Interviewer: What is the target?

Designer: Quinol monooxygenase YgiN from Actinomycetes, possibly just one domain of it. The site is a sheet face with its neighboring loops. All the structures and binding effects here come from computation rather than measurement.

Interviewer: The target sequence is: MSLFVIAETRAAAGQEDRLRTALEGMIEPSLAEPGCISYQPFVDPNDPAHMVIVEEWTGGEALDEHFRTPHFEHVAKVLEEILAEPLVIRRLVAE

The starting binder, a 90-residue minibinder, is: DKSKLSPRQRAALEGLRKMVRDLLRILNASDKGKGKGKVKFKWENPKDAKSVKKSFKKMAKSFYKILKNVKDPEVQRKLQKFAKNVKPLN

Folding the sequences together gives this model.
Amino acid sequence: MSLFVIAETRAAAGQEDRLRTALEGMIEPSLAEPGCISYQPFVDPNDPAHMVIVEEWTGGEALDEHFRTPHFEHVAKVLEEILAEPLVIRRLVAE
Amino acid sequence: DKSKLSPRQRAALEGLRKMVRDLLRILNASDKGKGKGKVKFKWENPKDAKSVKKSFKKMAKSFYKILKNVKDPEVQRKLQKFAKNVKPLN
């Protein structure tokens, strides 16, 4: 079943450039995953600590595979260091 | 120079265009296929709909602030179209 994901992030003070670089670096590897339909980060140009990622996956299994990739495992460690608040993942699921 | 967008304005216009595209996909998905009744989508947490709308509205406002003084008629037409499409977030 198709799945939309909205990931919410907020960088700690001074970490905004690291957050942007980390999430932009996820675009190409994520789009290369067989189950990734789209992967688009957005930054608020007037609040650069705030980034949102809009993602679409072929289903829950595809998202589970994404969480096991080396690129996700790497970014998760970076995020743990630089986020002011825990990563929030919001799912919009096919009925 | 006079009618050209700055790098910041170009990035904002492209960011807004992409955001509106993705927001429309999400709203159409969660709005019961909007007149079609095809595949319905539901937020796993019902409170997420409000949170997502709030985040997108905040970011759209930031993009609009950067673009509000651009005089190019083509850009102004795009902004009017985008505003119409995101009106349901209000």

How do they meet?

Designer: Two binder helices cover the target's Phe4, Ile6, Phe42, Pro45 and Val54, while a short binder strand pairs with the target's edge around Val93. This design is our initial reference.

Interviewer: Take R8K, A29I and M59L. The binder's Arg8 hydrogen-bonds to target Asn46, Ala29 touches target Phe4, and Met59 lies across target Phe42, Asp44, His50, Met51 and Val52. Is this design predicted to outperform the reference?

Designer: No, it is predicted to underperform. Lys8 drops the hydrogen bond, Ile29 still touches target Phe4, and Leu59 keeps only target Asp44 and Val52. The shorter side chains at 8 and 59 may lack reach.

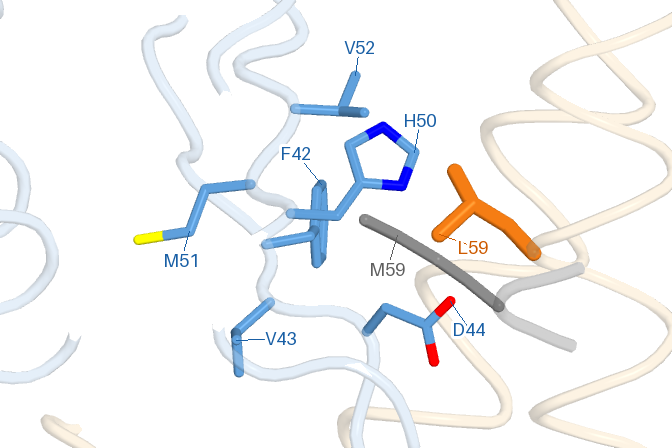
M59L near target Phe42, Asp44 and Val52, with the old side chain gray, the new one orange and target residues blue. These views use one predicted model apiece and draw its polar contacts as dashes; the discussion ignores those that don't recur across predictions.

Interviewer: Lys18 rests on target Phe42, and Arg25 touches target Phe4, hydrogen-bonds to Ser38 and pairs with Glu56. What are K18E and R25E likely to do to binding?

Designer: Likely diminish it greatly. Neither glutamate holds a steady contact, and target Glu56 probably repels the one at 25.

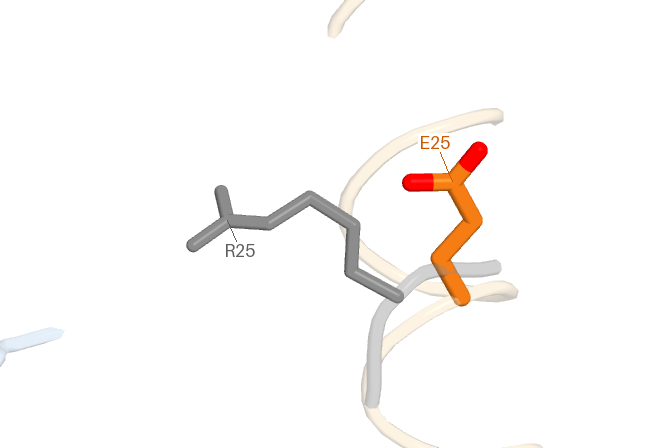
R25E, with the old binder laid onto the new pose and no target residue close enough to draw.

Interviewer: Lys42 pairs its backbone with target Val93 and touches Glu95, while Asp48 forms a salt bridge with target Arg90. Would K42S and D48A make a weaker binder?

Designer: Yes, much weaker in the prediction, and no reliable complex emerges. Alanine cannot form that bridge, though either mutation could be responsible.

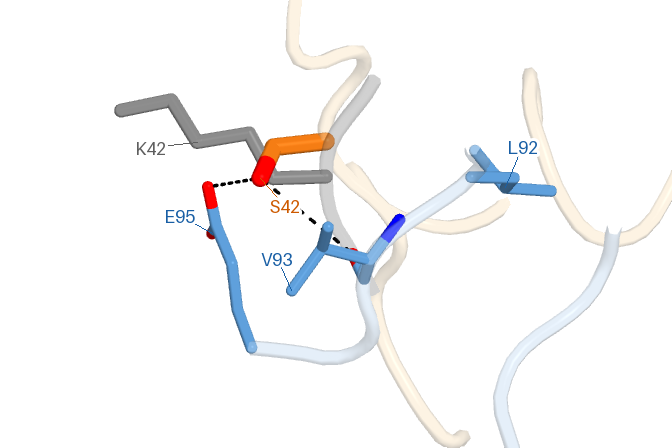
K42S beside target Leu92, Val93 and Glu95.

Interviewer: Lys40 and Glu44 make backbone hydrogen bonds to target Glu95 and Arg91, respectively. Does a design with K40H and E44I beat the reference?

Designer: No, it is predicted to fall far short, with its placement uncertain. Backbone bonds could survive substitution, so I suspect the lost charges matter.

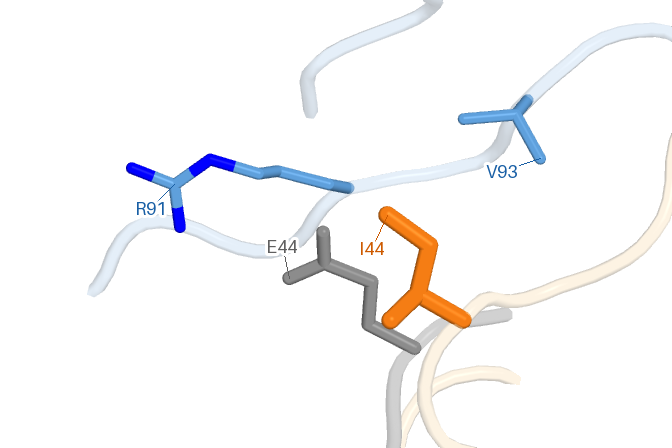
E44I beside target Arg91 and Val93.

Interviewer: What would K18L, E44A and M59Q do? The old residues touch target Phe42, Arg91 and the patch around Val52, respectively.

Designer: Likely cut binding sharply. There is no dependable pose to interpret, but losing the acid at 44 and making 59 more polar are plausible costs.

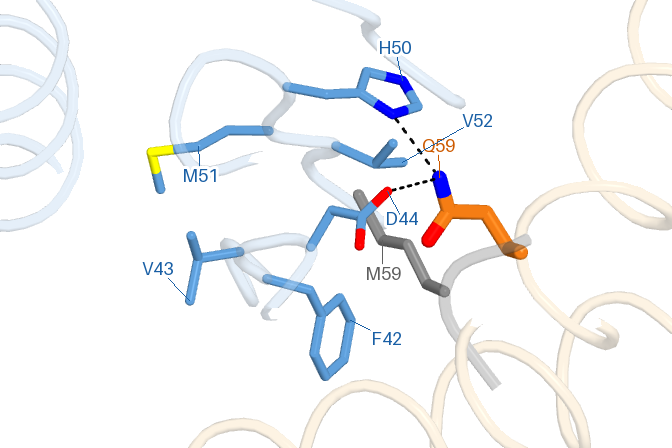
M59Q among target Phe42, Asp44, His50 and Val52.

Interviewer: Ser55 hydrogen-bonds to target Glu8, Lys58 pairs with target Asp44 and Asp47, and Met59 packs alongside. Do S55A, K58S and M59L weaken binding?

Designer: Yes, the predicted loss is large. Ala55 only grazes target Glu8, Ser58 has no stable partner, and Leu59 misses target Phe42. Removing polar links to this acidic patch probably hurts.

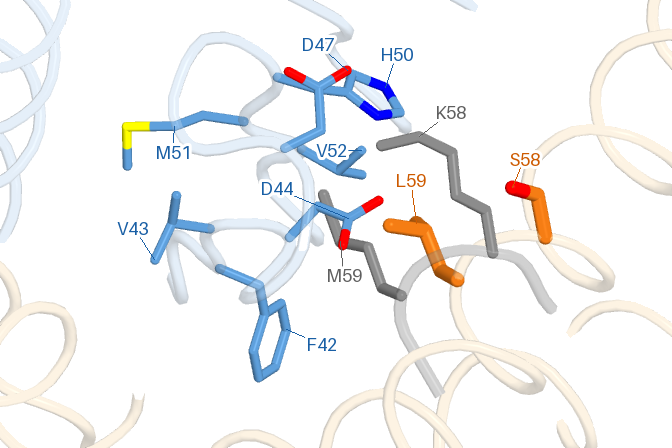
M59L and K58S near target Phe42, Asp44, Asp47 and His50.

Interviewer: Consider K18E, D22L and D48H, where the old residues meet target Phe42, Val54 and Arg90, respectively. Is it correct to expect an improvement?

Designer: Incorrect; predicted binding drops. Glu18 stays on target Phe42 and Leu22 touches both it and Val54, but His48 meets target Arg90 without a salt bridge. That loss may outweigh the added packing.

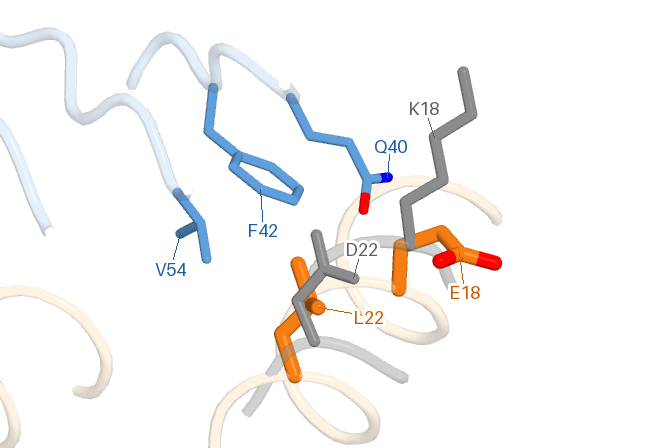
D22L and K18E near target Gln40, Phe42 and Val54.

Interviewer: Arg8, Glu44 and Asp48 engage target Asn46, Arg91 and Arg90, respectively. What is the likely effect of R8K, E44Q and D48T?

Designer: A steep fall in predicted binding, with no trustworthy pose. Glutamine is nearly glutamate's shape, which hints that charge matters opposite those arginines, though the mutations can't be separated.

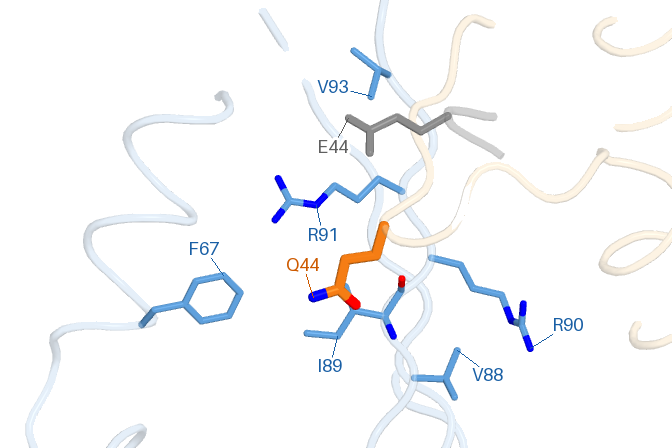
E44Q near target Arg90, Arg91 and Val93, with the variant laid onto the earlier design's pose.

Interviewer: Would E44F and M59W weaken it? Glu44 lies against target Arg91, and Met59 between target Phe42 and His50.

Designer: Yes, greatly, by prediction, and the binder finds no convincing position. The acid is gone again, and tryptophan may be too bulky for methionine's space.

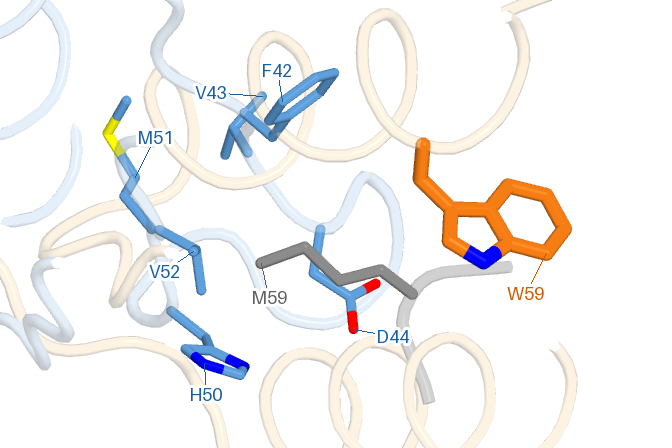
M59W near target Phe42, His50 and Val52, with the variant laid onto the earlier design's pose.

Interviewer: Gly15 only brushes target Phe42, and Asp22 sits on target Val54. Do G15Q and D22V outperform the reference?

Designer: Yes, they are predicted to, and this design becomes the reference. Gln15 packs on target Phe42 and hydrogen-bonds to the Val43 backbone, while Val22 touches target Phe42 and Val54. Filling a gap and removing a charge from a greasy surface could both help.

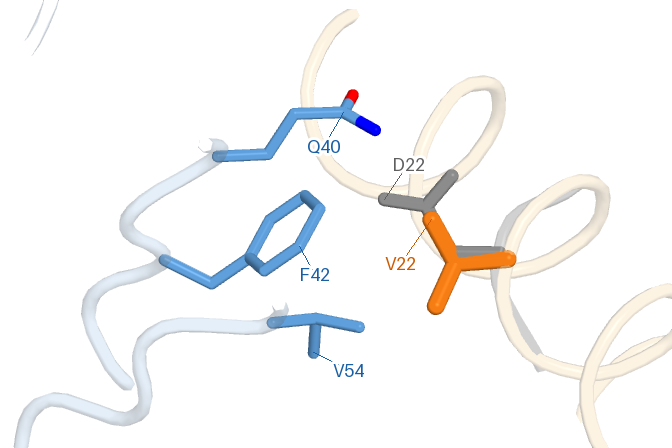
D22V near target Gln40, Phe42 and Val54.

Interviewer: Lys40 pairs with the backbone of target Glu95, and Ser62 hydrogen-bonds to target Asp44 while touching Pro45 and Asn46. What might K40A and S62D do?

Designer: Likely diminish binding severely. Ala40 keeps its backbone bond, but Asp62 retains only target Asn46. The target's Asp44 presumably repels it.

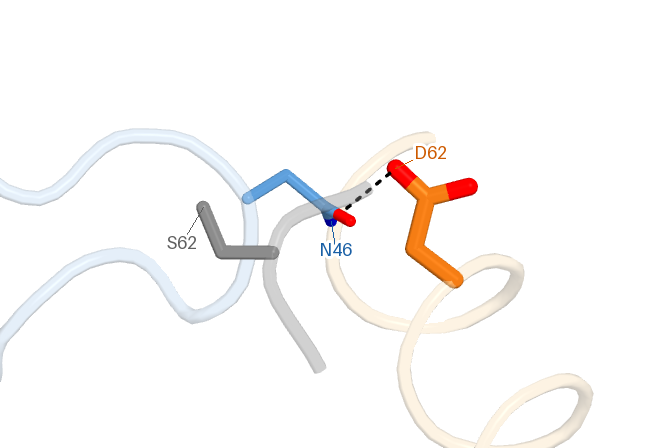
S62D beside target Asn46, with the old binder laid onto the new pose.

Interviewer: Ile26 skims target Phe4, Ile6, Val54 and Leu92, Glu44 pairs with target Arg91, and Ser55 with target Glu8. Is binding weaker with I26L, E44D and S55N?

Designer: Not weaker, just about equivalent in the prediction, so the reference stays. Leu26 packs on target Phe4 and Ile6, the binder's Asp44 keeps the backbone bond, and Asn55 still bonds to target Glu8. Each preserves its position's chemistry, which may explain the tolerance.

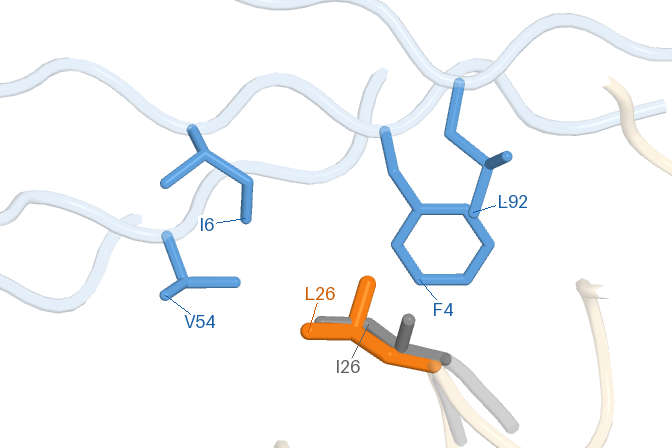
I26L among target Phe4, Ile6, Val54 and Leu92.

Interviewer: Lys18 touches target Phe42, Phe41 nestles among target Ser2, Phe4 and Leu92, and Phe63 covers target Pro45. Do K18R, F41Y and F63H improve on the reference?

Designer: No, they are predicted to underperform. All keep their partners, and Tyr41 adds hydrogen bonding to target Ser2, but the binder's Arg8 lets go of target Pro45 and Asn46. Histidine may be too polar a cover for the proline.

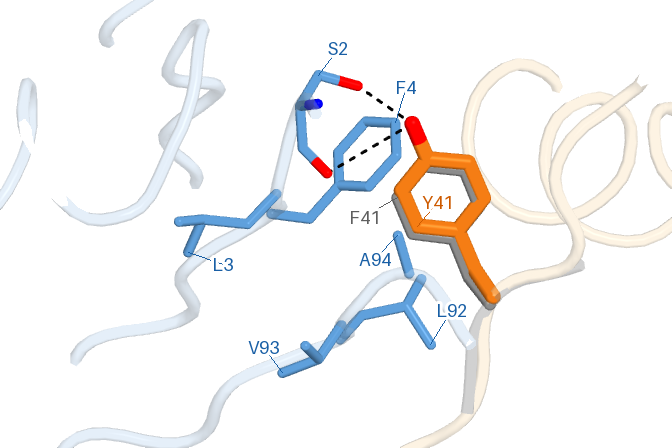
F41Y near target Ser2, Phe4, Leu92 and Ala94.

Interviewer: Lys4 has no steady partner, and Ile66 touches target Pro45. What are K4G and I66V likely to do?

Designer: Likely nothing much. Gly4 makes no lasting contact either, and the smaller Val66 still reaches the proline, which seems sufficient.

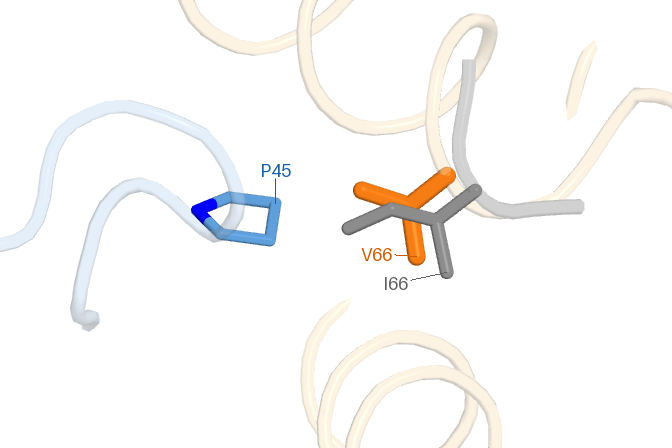
I66V beside target Pro45.

Interviewer: And is binding weaker with K65R and I66V? Lys65 hardly reaches target Asn46, and Ile66 rests on target Pro45.

Designer: No, it is predicted to be about level, so again nothing carries forward. Arg65 remains peripheral and Val66 keeps its contact.

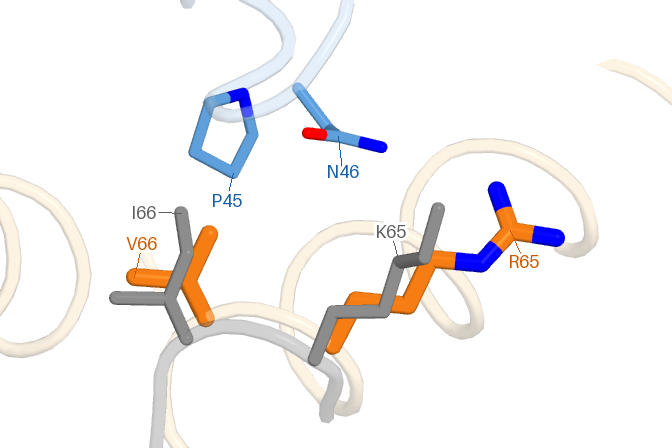
I66V and K65R near target Pro45 and Asn46.

Interviewer: Val39 touches target Met1 and Ala94, Trp43 lies on target Ile6, Arg91 and Leu92, and Ser51 meets target Arg90. Do V39H, W43F and S51E outperform the reference?

Designer: Yes, predicted binding improves, making this the new reference. His39 keeps target Ala94, Phe43 packs on target Ile6, Arg90 and Leu92, and Glu51 lies against target Arg90. The smaller ring may fit better and the acid may complement the arginine, but no mutation is isolated.

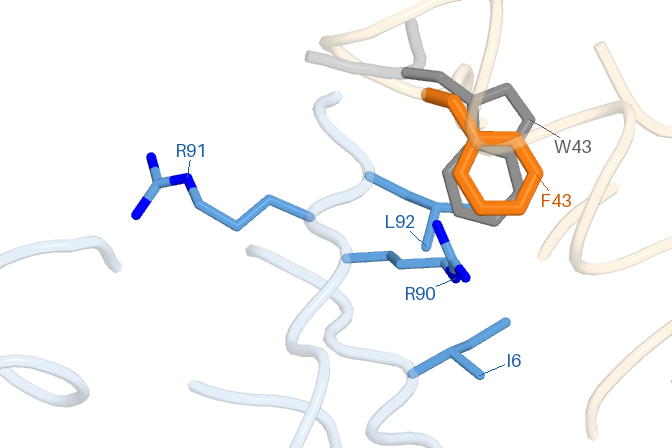
W43F among target Ile6, Arg90, Arg91 and Leu92.

Interviewer: Met59 now touches target Phe42 and Asp44, Phe63 covers target Pro45, and Lys81 has no regular partner. What should M59L, F63H and K81N do?

Designer: Likely reduce binding a great deal. Leu59 trades target Phe42 for Val52, His63 adds a hydrogen bond to the target's Val43 backbone, and Asn81 stays unengaged. The binder's Arg8 loses its bonds, as in the earlier His63 design, suggesting a poorer fit around this loop.

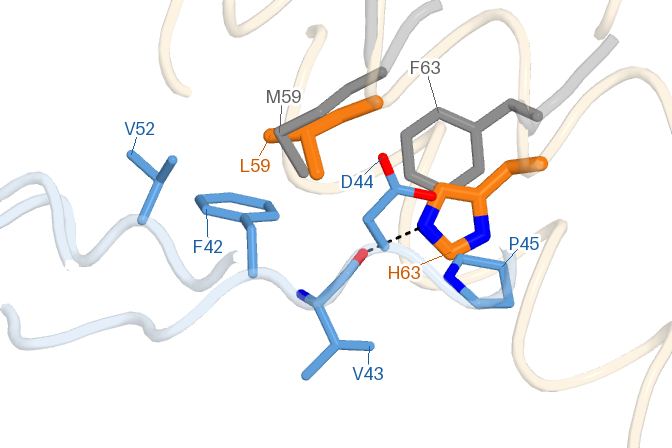
M59L and F63H near target Phe42, Val43, Pro45 and Val52.

Interviewer: Arg25 pairs with target Glu56, while Arg17 and Lys47 lack stable contacts. Would R17K, R25K and K47A weaken binding?

Designer: No, the prediction is roughly unchanged, and the reference stands. Lys25 keeps the salt bridge and touches target Phe4, while the other two stay free. Either positive residue seems to serve at 25.

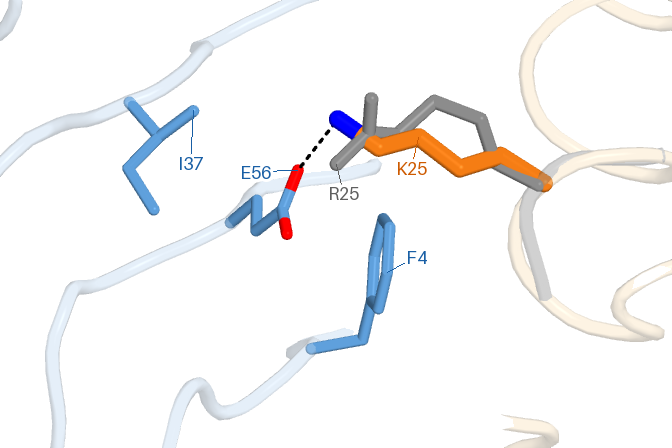
R25K near target Phe4, Ile37 and Glu56.

Interviewer: Arg8 bonds to target Pro45 and Asn46, Lys42 to the backbone of target Val93, and Ser62 to target Asp44. Do R8A, K42I and S62D beat the reference?

Designer: No, they are predicted to do far worse. Ile42 preserves the strand pairing, but Ala8 and Asp62 both disengage, probably loosening the hold on the target's loop.

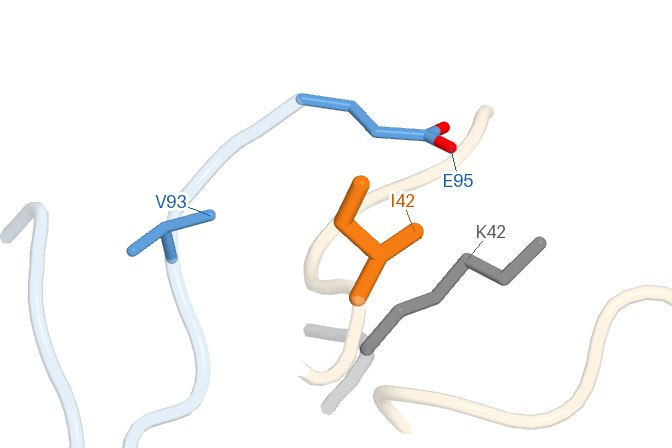
K42I beside target Val93 and Glu95.

Interviewer: Which design comes out best overall?

Designer: The one carrying G15Q, D22V, V39H, W43F and S51E. It has a confidently modelled interface and is predicted to bind better than the start.

Its sequence is: DKSKLSPRQRAALEQLRKMVRVLLRILNASDKGKGKGKHKFKFENPKDAKEVKKSFKKMAKSFYKILKNVKDPEVQRKLQKFAKNVKPLN

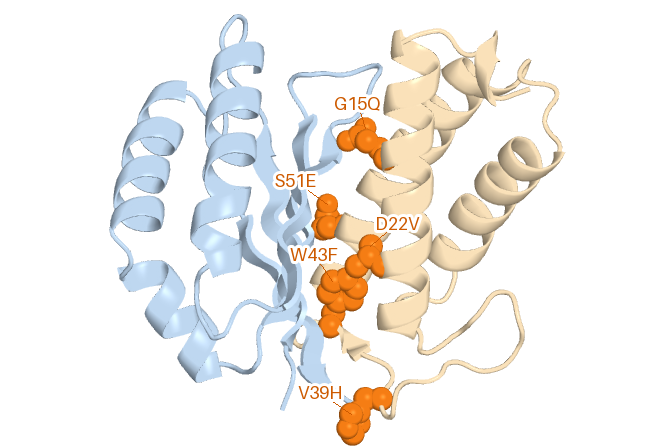
The final complex, with the target pale blue, the binder pale orange and side chains that differ from the start as orange spheres.

Interviewer: So what does this target want from a binder?

Designer: The predictions favor a strand paired with the target's edge, with phenylalanines at binder positions 41 and 43 covering target Phe4, Ile6 and Leu92. On the helices, they favor Gln15 and flexible Met59 against target Phe42, nonpolar Val22 on target Val54, and Phe63 over target Pro45.

Around that core, they favor matched charges: acids at binder 44, 48 and 51 by target Arg90 and Arg91, a positive residue at 25 for target Glu56, and Lys58 for target Asp44 and Asp47. The binder's Arg8, Ser55 and Ser62 supply hydrogen bonds, while 26, 55 and 66 tolerate similar replacements.

Because the mutations come in groups, individual blame is tentative. Still, the predictions argue against acids at 25 or 62, removing the acids at 44 or 48, histidine at 63, and replacing the binder's Arg8, Met59 or its lysines at 18, 40 and 42.